Client: The target is YqfC, a sporulation protein from an unclassified member of the Bacillota, possibly just one domain of it.

Target sequence: MSWKDRKKQFQKQVANFLDIPGDLMMDLPKVVLVGDVQVFIENHRGILGYTAEQVRISTTLGDLEITGLDLCLKNILPDEIMVEGRIRSIVFKD

Starting design, a 63-residue minibinder: SYSLEDLEGTLEIIEQLVQEGKLTIEEAEQIVKDLEEYFEKHGGSEAQLEALKRFMEILKENQ

Structure prediction before any mutation:
Amino acid sequence: MSWKDRKKQFQKQVANFLDIPGDLMMDLPKVVLVGDVQVFIENHRGILGYTAEQVRISTTLGDLEITGLDLCLKNILPDEIMVEGRIRSIVFKD
Amino acid sequence: SYSLEDLEGTLEIIEQLVQEGKLTIEEAEQIVKDLEEYFEKHGGSEAQLEALKRFMEILKENQ
């Protein structure tokens, strides 16, 4: 089995595991939750709103709503947004 | 990729949050400084850099 054949099998396995078309994966928001205290959002389209109880972020999948207590925006950068606080829920709307 | 429109939309929200008292002017200035540093390190368009400079001027006029 050639290295090209192994690469094709790996790519097929990743696409099947995620159940997502491969060409769509590069536009998806990446959300990383660390416990209930930090969330990092990559591939975002910017902030839509902020209070200590809710952060709203635009994405290609719709508005991402982060709900909690004492939420703070620790980073608002093109490559990531970081929210810190007591995180209760994370919901995509629409 | 992060467009000029994405930046302009973010700055509008930051300005709204300052006007509503949900961010202080000092917090908004720090966000702009962090964005300026980001674009200095990774490259930004002239339009993006100009938008940040004008927004910083607006923040300083409101102090």
């Amino acid at each position: 089995m050639s290295w090209k054949d192994r690469k094709k099998q790996f790519q097929k396995q990743v696409a099947n595991f995620l159940d997502i078309p491969g060409d769509l994966m590069m536009d998806l928001p990446k959300v990383v939750l660390v416990g209930d205290v930090q969330v990092f959002i990559e591939n975002h389209r910017g902030i839509l709103g902020y209070t200590a109880e809710q952060v709203r972020i635009s994405t290609t999948l719709g508005d991402l709503e982060i709900t909690g207590l004492d939420l703070c925006l620790k980073n608002i950068l093109p490559d990531e947004i970081m929210v810190e606080g007591r995180i209760r829920s994370i919901v995509f709307k629409d | 990729s992060y467009s000029l429109e994405d930046l302009e939309g973010t700055l509008e929200i930051i300005e709204q949050l300052v006007q509503e008292g949900k961010l202080t002017i000092e917090e908004a200035e720090q966000i702009v400084k962090d964005l300026e540093e980001y674009f200095e390190k990774h490259g930004g368009s002239e339009a993006q850099l100009e938008a940040l400079k004008r927004f910083m001027e607006i923040l300083k006029e409101n102090q």

Where is the site?

Consultant: It spans the target's loop residues His44 to Ile47 and Ile76 to Asp79, plus strand residues Leu48 to Tyr50, Ser58 and Leu73. All structures and binding changes here are computed, with nothing measured in a lab. Each design makes substitutions in the current lead, initially the starting binder, and is compared with it.

Client: The binder's Leu17, in helix 1, packs against target Tyr50. Tell me plainly whether Leu17Phe helps or harms predicted binding.

Consultant: It harms. No reliable bound arrangement emerges, so the contacts cannot say why. The larger, rigid ring may not fit where leucine does.

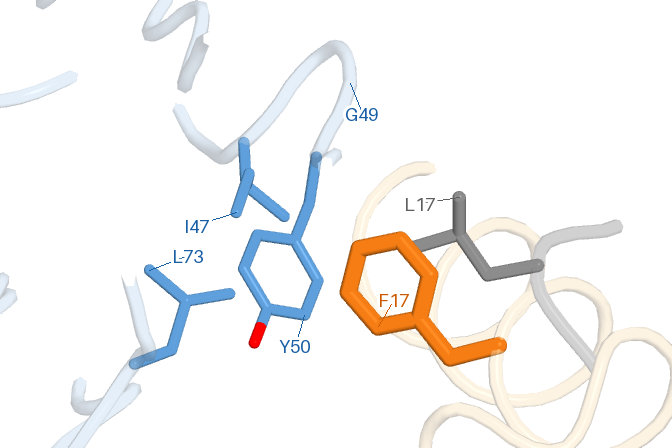
Leu17Phe near target Ile47, Gly49, Tyr50 and Leu73, with the old side chain gray, the new one orange and target residues blue. In every panel, a dashed line is a polar contact in that particular model; the text follows the consensus of the predictions, so the two can differ.

Client: Tyr38, in helix 2, lies against target Leu77, Pro78 and Asp79. If we swap in Tyr38Asn, does the modelled hold change?

Consultant: Yes, it weakens, and the binder's placement becomes uncertain. Aromatic rings stack well on proline, and a small amide probably cannot cover that surface.

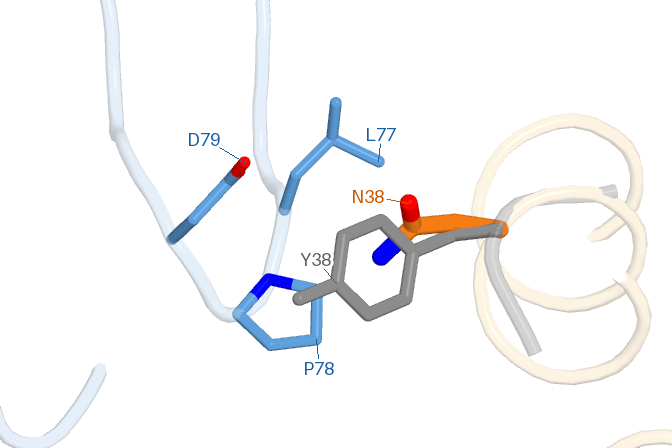
Tyr38Asn laid onto the lead's pose, beside target Leu77, Pro78 and Asp79.

Client: Leu23, in a binder loop, makes no lasting target contact. Is it true that Leu23Val would leave predicted binding unaffected?

Consultant: Yes, essentially. Valine also stays clear of the target, so shortening the side chain presumably costs little.

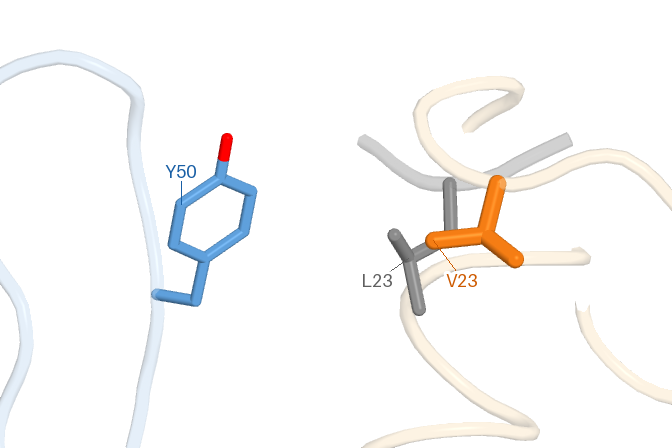
Leu23Val, with target Tyr50.

Client: At that same noncontacting leucine, rate the prediction for Leu23Asn: helps, hurts, or neutral?

Consultant: Neutral. Asparagine grazes target Leu73 and Lys74, and the binder shifts. Its Thr10 reaches target Ile76, its Ile13 trades Leu48 for Tyr50, its Gln16 hydrogen-bonds to Tyr50's backbone, and its Phe39 leaves Pro78. Gains and losses may cancel.

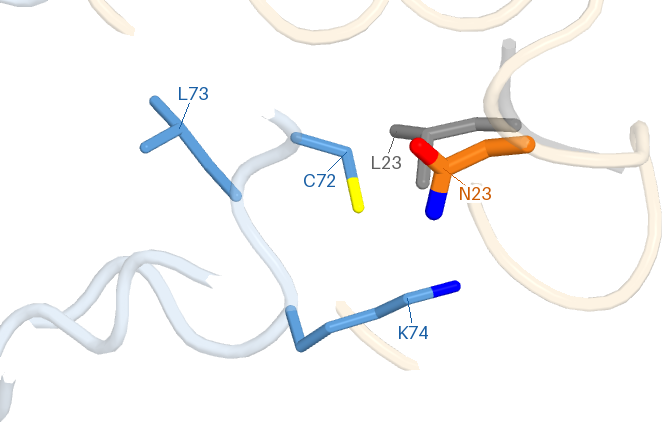
Leu23Asn near target Cys72, Leu73 and Lys74, with the old binder laid onto the new pose.

Client: The binder's loop residue Lys22 brushes target Tyr50 and Thr51. Does Lys22Arg help or harm in the prediction?

Consultant: Neither, really. Arginine hydrogen-bonds to Tyr50's backbone and rests on Thr51, but such bonds may barely repay the loss of bound water. The starting design remains the current lead.

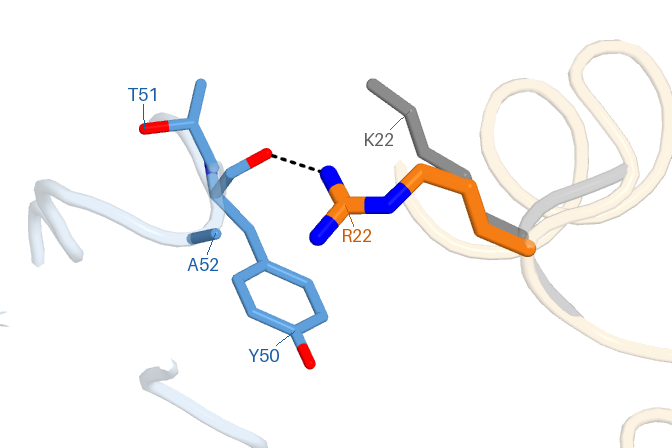
Lys22Arg near target Tyr50, Thr51 and Ala52, with the old binder laid onto the new pose.

Client: Leu17 meets target Tyr50, while in helix 2 Ile31 meets Ile76 and Asp34 skims Leu77. Does Leu17Phe + Ile31Ala + Asp34Tyr alter the modelled hold?

Consultant: Yes, it loses hold, with no dependable placement. Leu17Phe is unfavorable by itself, so this says little about the other two.

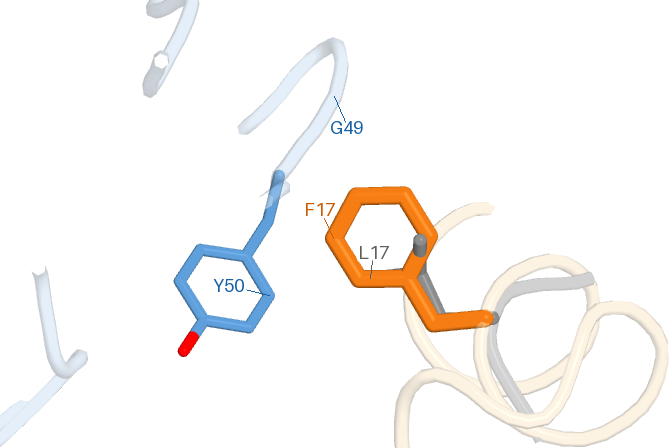
Leu17Phe in this variant, laid onto the lead's pose near target Gly49 and Tyr50.

Client: Asp34 has only that light contact with target Leu77. Would Asp34Val alone leave binding unaffected?

Consultant: No, predicted binding drops, and the binder finds no convincing position. So faint a contact does not explain it, though valine's branching near the backbone may suit the helix poorly.

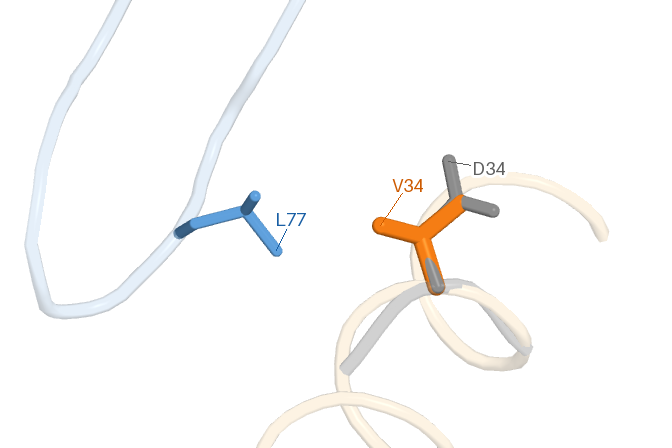
Asp34Val laid onto the lead's pose, beside target Leu77.

Client: The binder's loop residue Tyr2 rests on target Pro78, Lys22 brushes Tyr50 and Thr51, and Tyr38 covers Leu77 to Asp79. How do you rate Tyr2Arg + Lys22Arg + Tyr38Arg?

Consultant: It hurts predicted binding and leaves the pose unresolved. Lys22Arg is neutral alone, so suspicion falls on losing the rings around Pro78, though I cannot separate them.

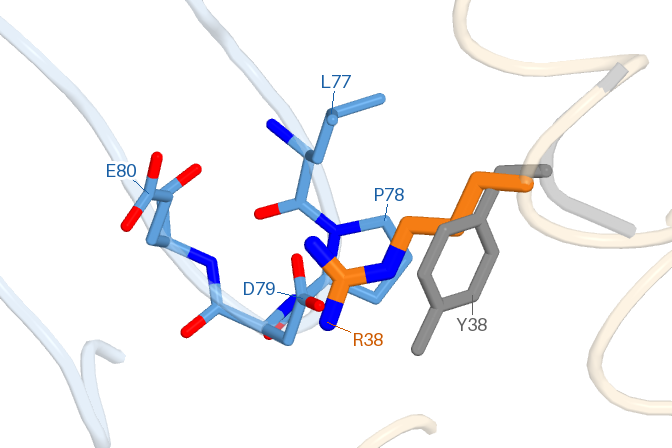
Tyr38Arg laid onto the lead's pose, near target Leu77, Pro78, Asp79 and Glu80.

Client: Leu35, in helix 2, packs against target Leu77 and Pro78. Plainly, does Leu35Phe help or harm?

Consultant: It helps greatly in the prediction, and becomes the current lead. Phenylalanine keeps both contacts and adds target Ile76. The binder's Tyr2 gains Arg45 and Gly46 and its Ile13 gains Gly49, while its Phe39 leaves Pro78. The broad ring probably fills this hydrophobic patch more completely, seating the rest of the binder better.

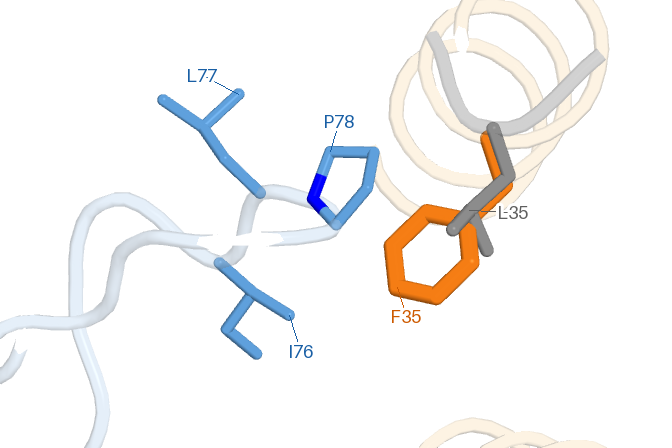
Leu35Phe against target Ile76, Leu77 and Pro78, with the old binder laid onto the new pose.

Client: Gly9, in helix 1, grazes target Ile47, while the binder's Ile14 and Glu37 have no regular target partners. With Gly9Lys + Ile14Val + Glu37Lys, is the modelled hold any different?

Consultant: Yes, it loosens. Lys9 only skims target Ile47 and Leu48, and the other two still make no lasting contact. The interface offers no clear explanation; changes within the binder might matter.

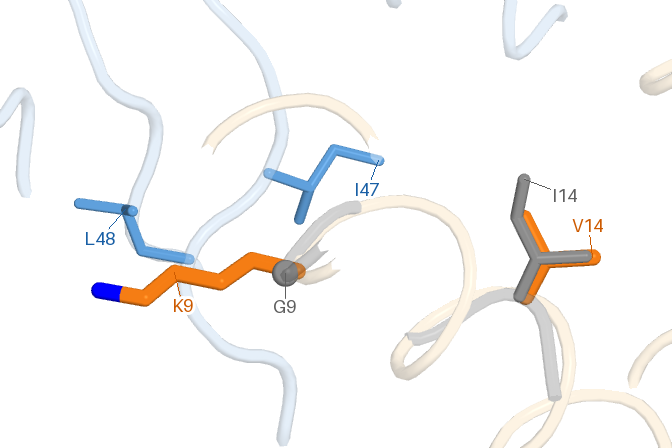
Gly9Lys and Ile14Val, with target Ile47 and Leu48.

Client: Asp6, in helix 1, lightly contacts target Arg45, Gly46, Leu48 and Ser58. Leu17 sits on Tyr50, and Tyr38 now on Pro78 and Asp79. Is predicted binding unaffected by Asp6Pro + Leu17Ile + Tyr38Asp?

Consultant: No, it falls sharply. Pro6 grazes only Arg45 and Gly46, Ile17 keeps Tyr50 and adds Leu73, and Asp38 retains just Pro78. The binder's Ile13 loses Leu48, and its Lys22 loses the packing and hydrogen bond it has with Tyr50 in the current lead. Proline may disturb the helix, and aspartate may repel target Asp79.

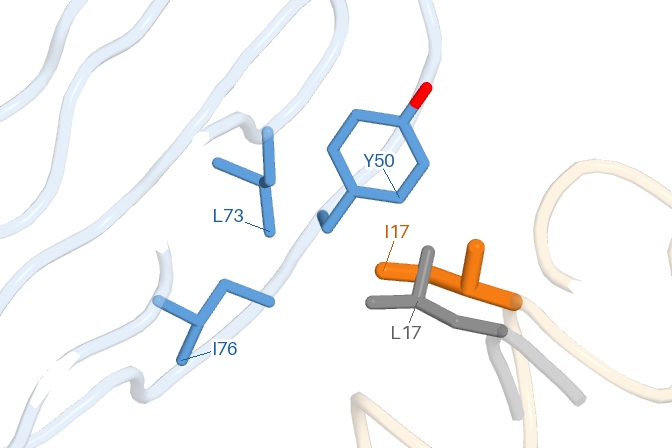
Leu17Ile near target Tyr50, Leu73 and Ile76.

Client: Tyr2 now packs on target Arg45, Gly46 and Pro78, hydrogen-bonding to His44 and Pro78's backbone. Asp6 has its light contacts, and Glu20 in helix 1 skims Tyr50. Rate Tyr2Lys + Asp6Gln + Glu20Lys.

Consultant: It hurts predicted binding badly. Lys2 disengages, Gln6 lies against Arg45, and Lys20 still skims Tyr50. The binder's Lys22 loses Tyr50 and its Asp34 loses Leu77, although its Tyr38 hydrogen-bonds to Asp79 and its Phe39 regains Pro78. Losing the tyrosine that bridges both target loops is a plausible cause, but is not isolated.

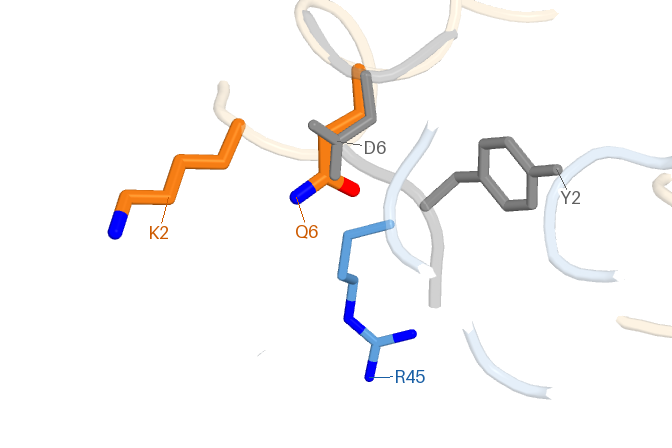
Tyr2Lys and Asp6Gln near target Arg45, with the old binder laid onto the new pose.

Client: Thr10, in helix 1, packs on target Ile47 and hydrogen-bonds to its backbone. Leu17 meets Tyr50, and Ile31 meets Ile76. Does Thr10Asn + Leu17Gln + Ile31Gln help or harm?

Consultant: It harms predicted binding. The binder shifts: Asn10 moves to Ile76, Gln17 hydrogen-bonds to Tyr50 and Leu73's backbone, and Gln31 merely brushes Leu73 through Ile76. The binder's Ile13 and Gln16 gain packing on Tyr50, but Ile13 loses Leu48 and its Tyr2 leaves Arg45 and Gly46. The new polar contacts apparently cannot replace the original hydrophobic fit.

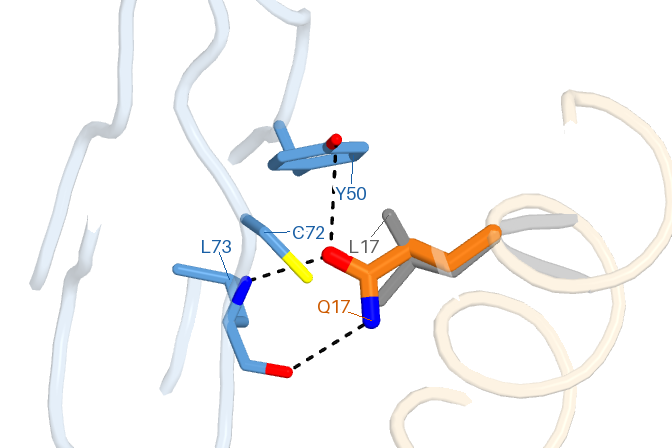
Leu17Gln near target Tyr50, Cys72 and Leu73, with the old binder laid onto the new pose.

Client: Tyr2 bridges the target loops, Lys22 hydrogen-bonds to target Tyr50, and Tyr38 covers Pro78 and Asp79. Does Tyr2Phe + Lys22Leu + Tyr38Gln change the modelled hold?

Consultant: Yes, it is far weaker, with no trustworthy pose. The side chains at 2 and 22 can no longer hydrogen-bond, and 38 loses its ring; any of these could contribute.

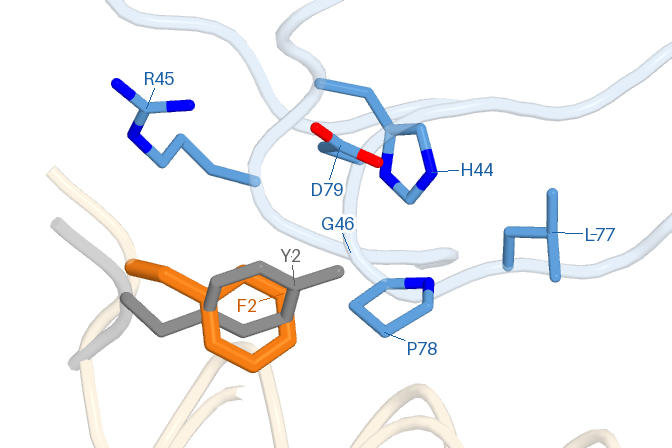
Tyr2Phe laid onto the lead's pose, near target His44 to Gly46 and Leu77 to Asp79.

Client: Gly9 grazes target Ile47, Tyr38 covers Pro78 and Asp79, and Phe39 in helix 2 now lacks a steady partner. Would Gly9Lys + Tyr38Phe + Phe39Ile leave binding unaffected?

Consultant: No, predicted binding rises, making this the current lead. Lys9 packs on Leu48, Phe38 keeps tyrosine's partners, and Ile39 stays off the target. The binder's Asp6 gains a hydrogen bond to Ser58, its Thr10 bonds backbone to backbone with Ile47, and its Asp34 moves from Leu77 to Pro78. Position 38 seems to need the ring more than the hydroxyl. No substitution earns sole credit, especially as Gly9Lys also appears in an unfavorable design.

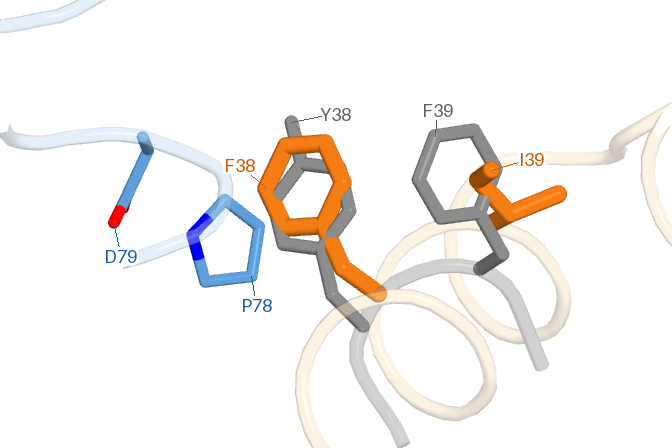
Tyr38Phe and Phe39Ile, with target Pro78 and Asp79.

Client: Tyr2 packs on target Arg45 and Gly46 and bonds to Pro78's backbone. Lys9 rests on Leu48, and Gln16 in helix 1 hydrogen-bonds to Tyr50's backbone. Your rating for Tyr2Arg + Lys9Arg + Gln16Asn?

Consultant: It hurts, with a large predicted loss. Arg9 keeps Leu48, but Arg2 hardly reaches Arg45 and Asn16 loses contact. The binder's Asp6 loses its bond to Ser58, and its Thr10 the backbone-to-backbone bond with Ile47. Arg2 may be repelled by Arg45, and asparagine may be too short.

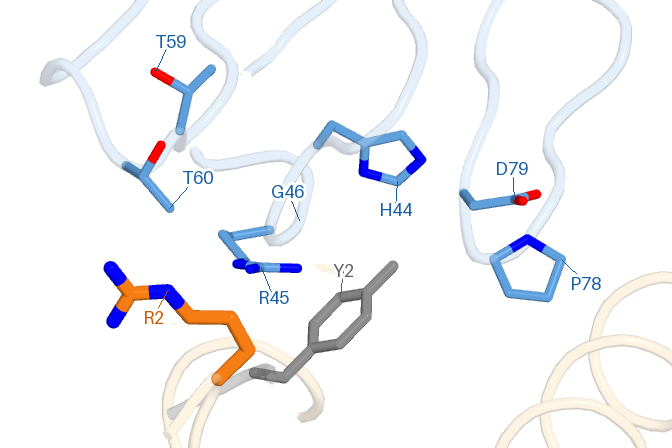
Tyr2Arg near target His44 to Gly46, Thr59, Thr60, Pro78 and Asp79.

Client: Ile13, in helix 1, lies across target Ile47, Leu48 and Gly49. Tell me plainly whether Ile13Pro helps or harms.

Consultant: It harms predicted binding severely, and no credible complex forms. Proline lacks the amide hydrogen a helix needs, so it probably distorts helix 1 as well as removing isoleucine's packing.

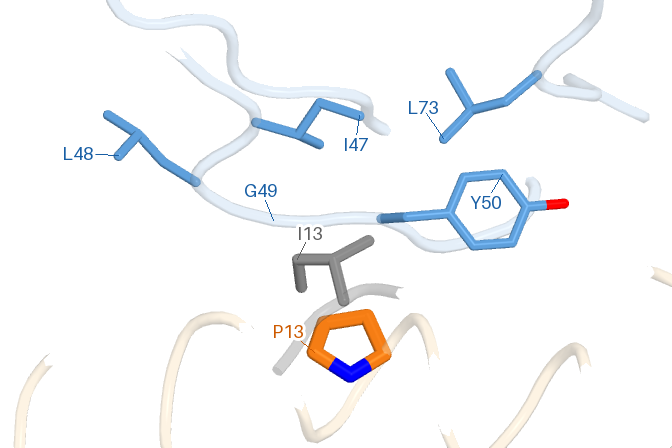
Ile13Pro laid onto the lead's pose, near target Ile47 to Tyr50 and Leu73.

Client: Asp6 hydrogen-bonds to target Ser58, Ile31 meets Ile76, and Phe35 now covers Leu77 and Pro78. With Asp6Ser + Ile31Val + Phe35Trp, does the modelled hold differ?

Consultant: Yes, it slips. Ser6 bonds to Arg45's backbone instead, Val31 keeps Ile76, and Trp35 adds His44, while the binder's Asp34 loses Pro78. Tryptophan may be too bulky, or the two smaller residues may give up useful contact.

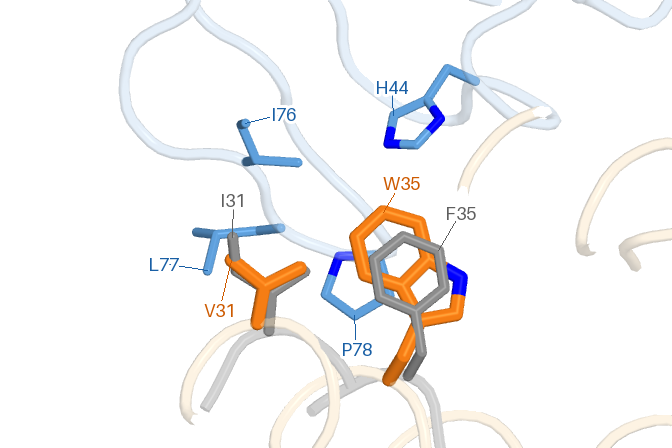
Phe35Trp and Ile31Val, with target His44, Ile76, Leu77 and Pro78.

Client: Which design comes out best overall?

Consultant: The one carrying Gly9Lys + Leu35Phe + Tyr38Phe + Phe39Ile. Its interface is confidently modelled, and its predicted binding is far better than the starting design's.

Final sequence: SYSLEDLEKTLEIIEQLVQEGKLTIEEAEQIVKDFEEFIEKHGGSEAQLEALKRFMEILKENQ

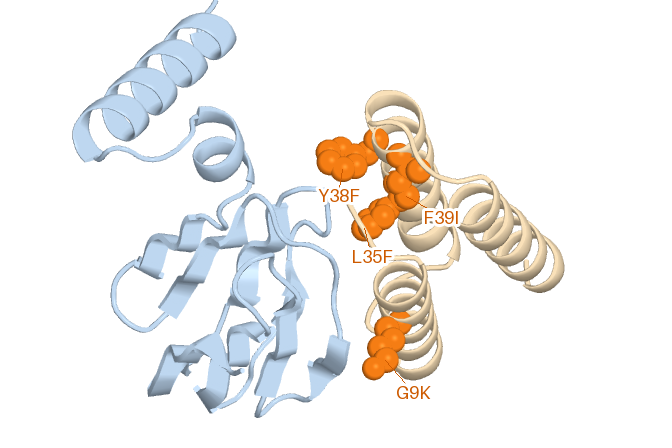
The whole final complex, with the target pale blue, the binder pale orange and side chains that differ from the start as orange spheres.

Client: So what does this target want from a binder?

Consultant: The predictions favor hydrophobic cover from helix 2 over the target's Ile76 to Asp79 loop: isoleucine at 31, an aromatic ring at 38 and, most clearly, phenylalanine at 35. They also favor an intact helix 1, with Thr10 and Ile13 along target Ile47 to Gly49 and Leu17 against Tyr50.

Around that, the best design uses Tyr2 to link both target loops, Asp6 to bond with Ser58, Lys9 to rest on Leu48, and Gln16 and Lys22 to bond with Tyr50. Evidence for these comes mostly from combined substitutions, so it is less certain. Binder position 23 tolerates both valine and asparagine.

The predictions argue against proline in helix 1, phenylalanine at 17, valine at 34, polar or charged replacements for the ring at 38 and, more tentatively, replacing Tyr2.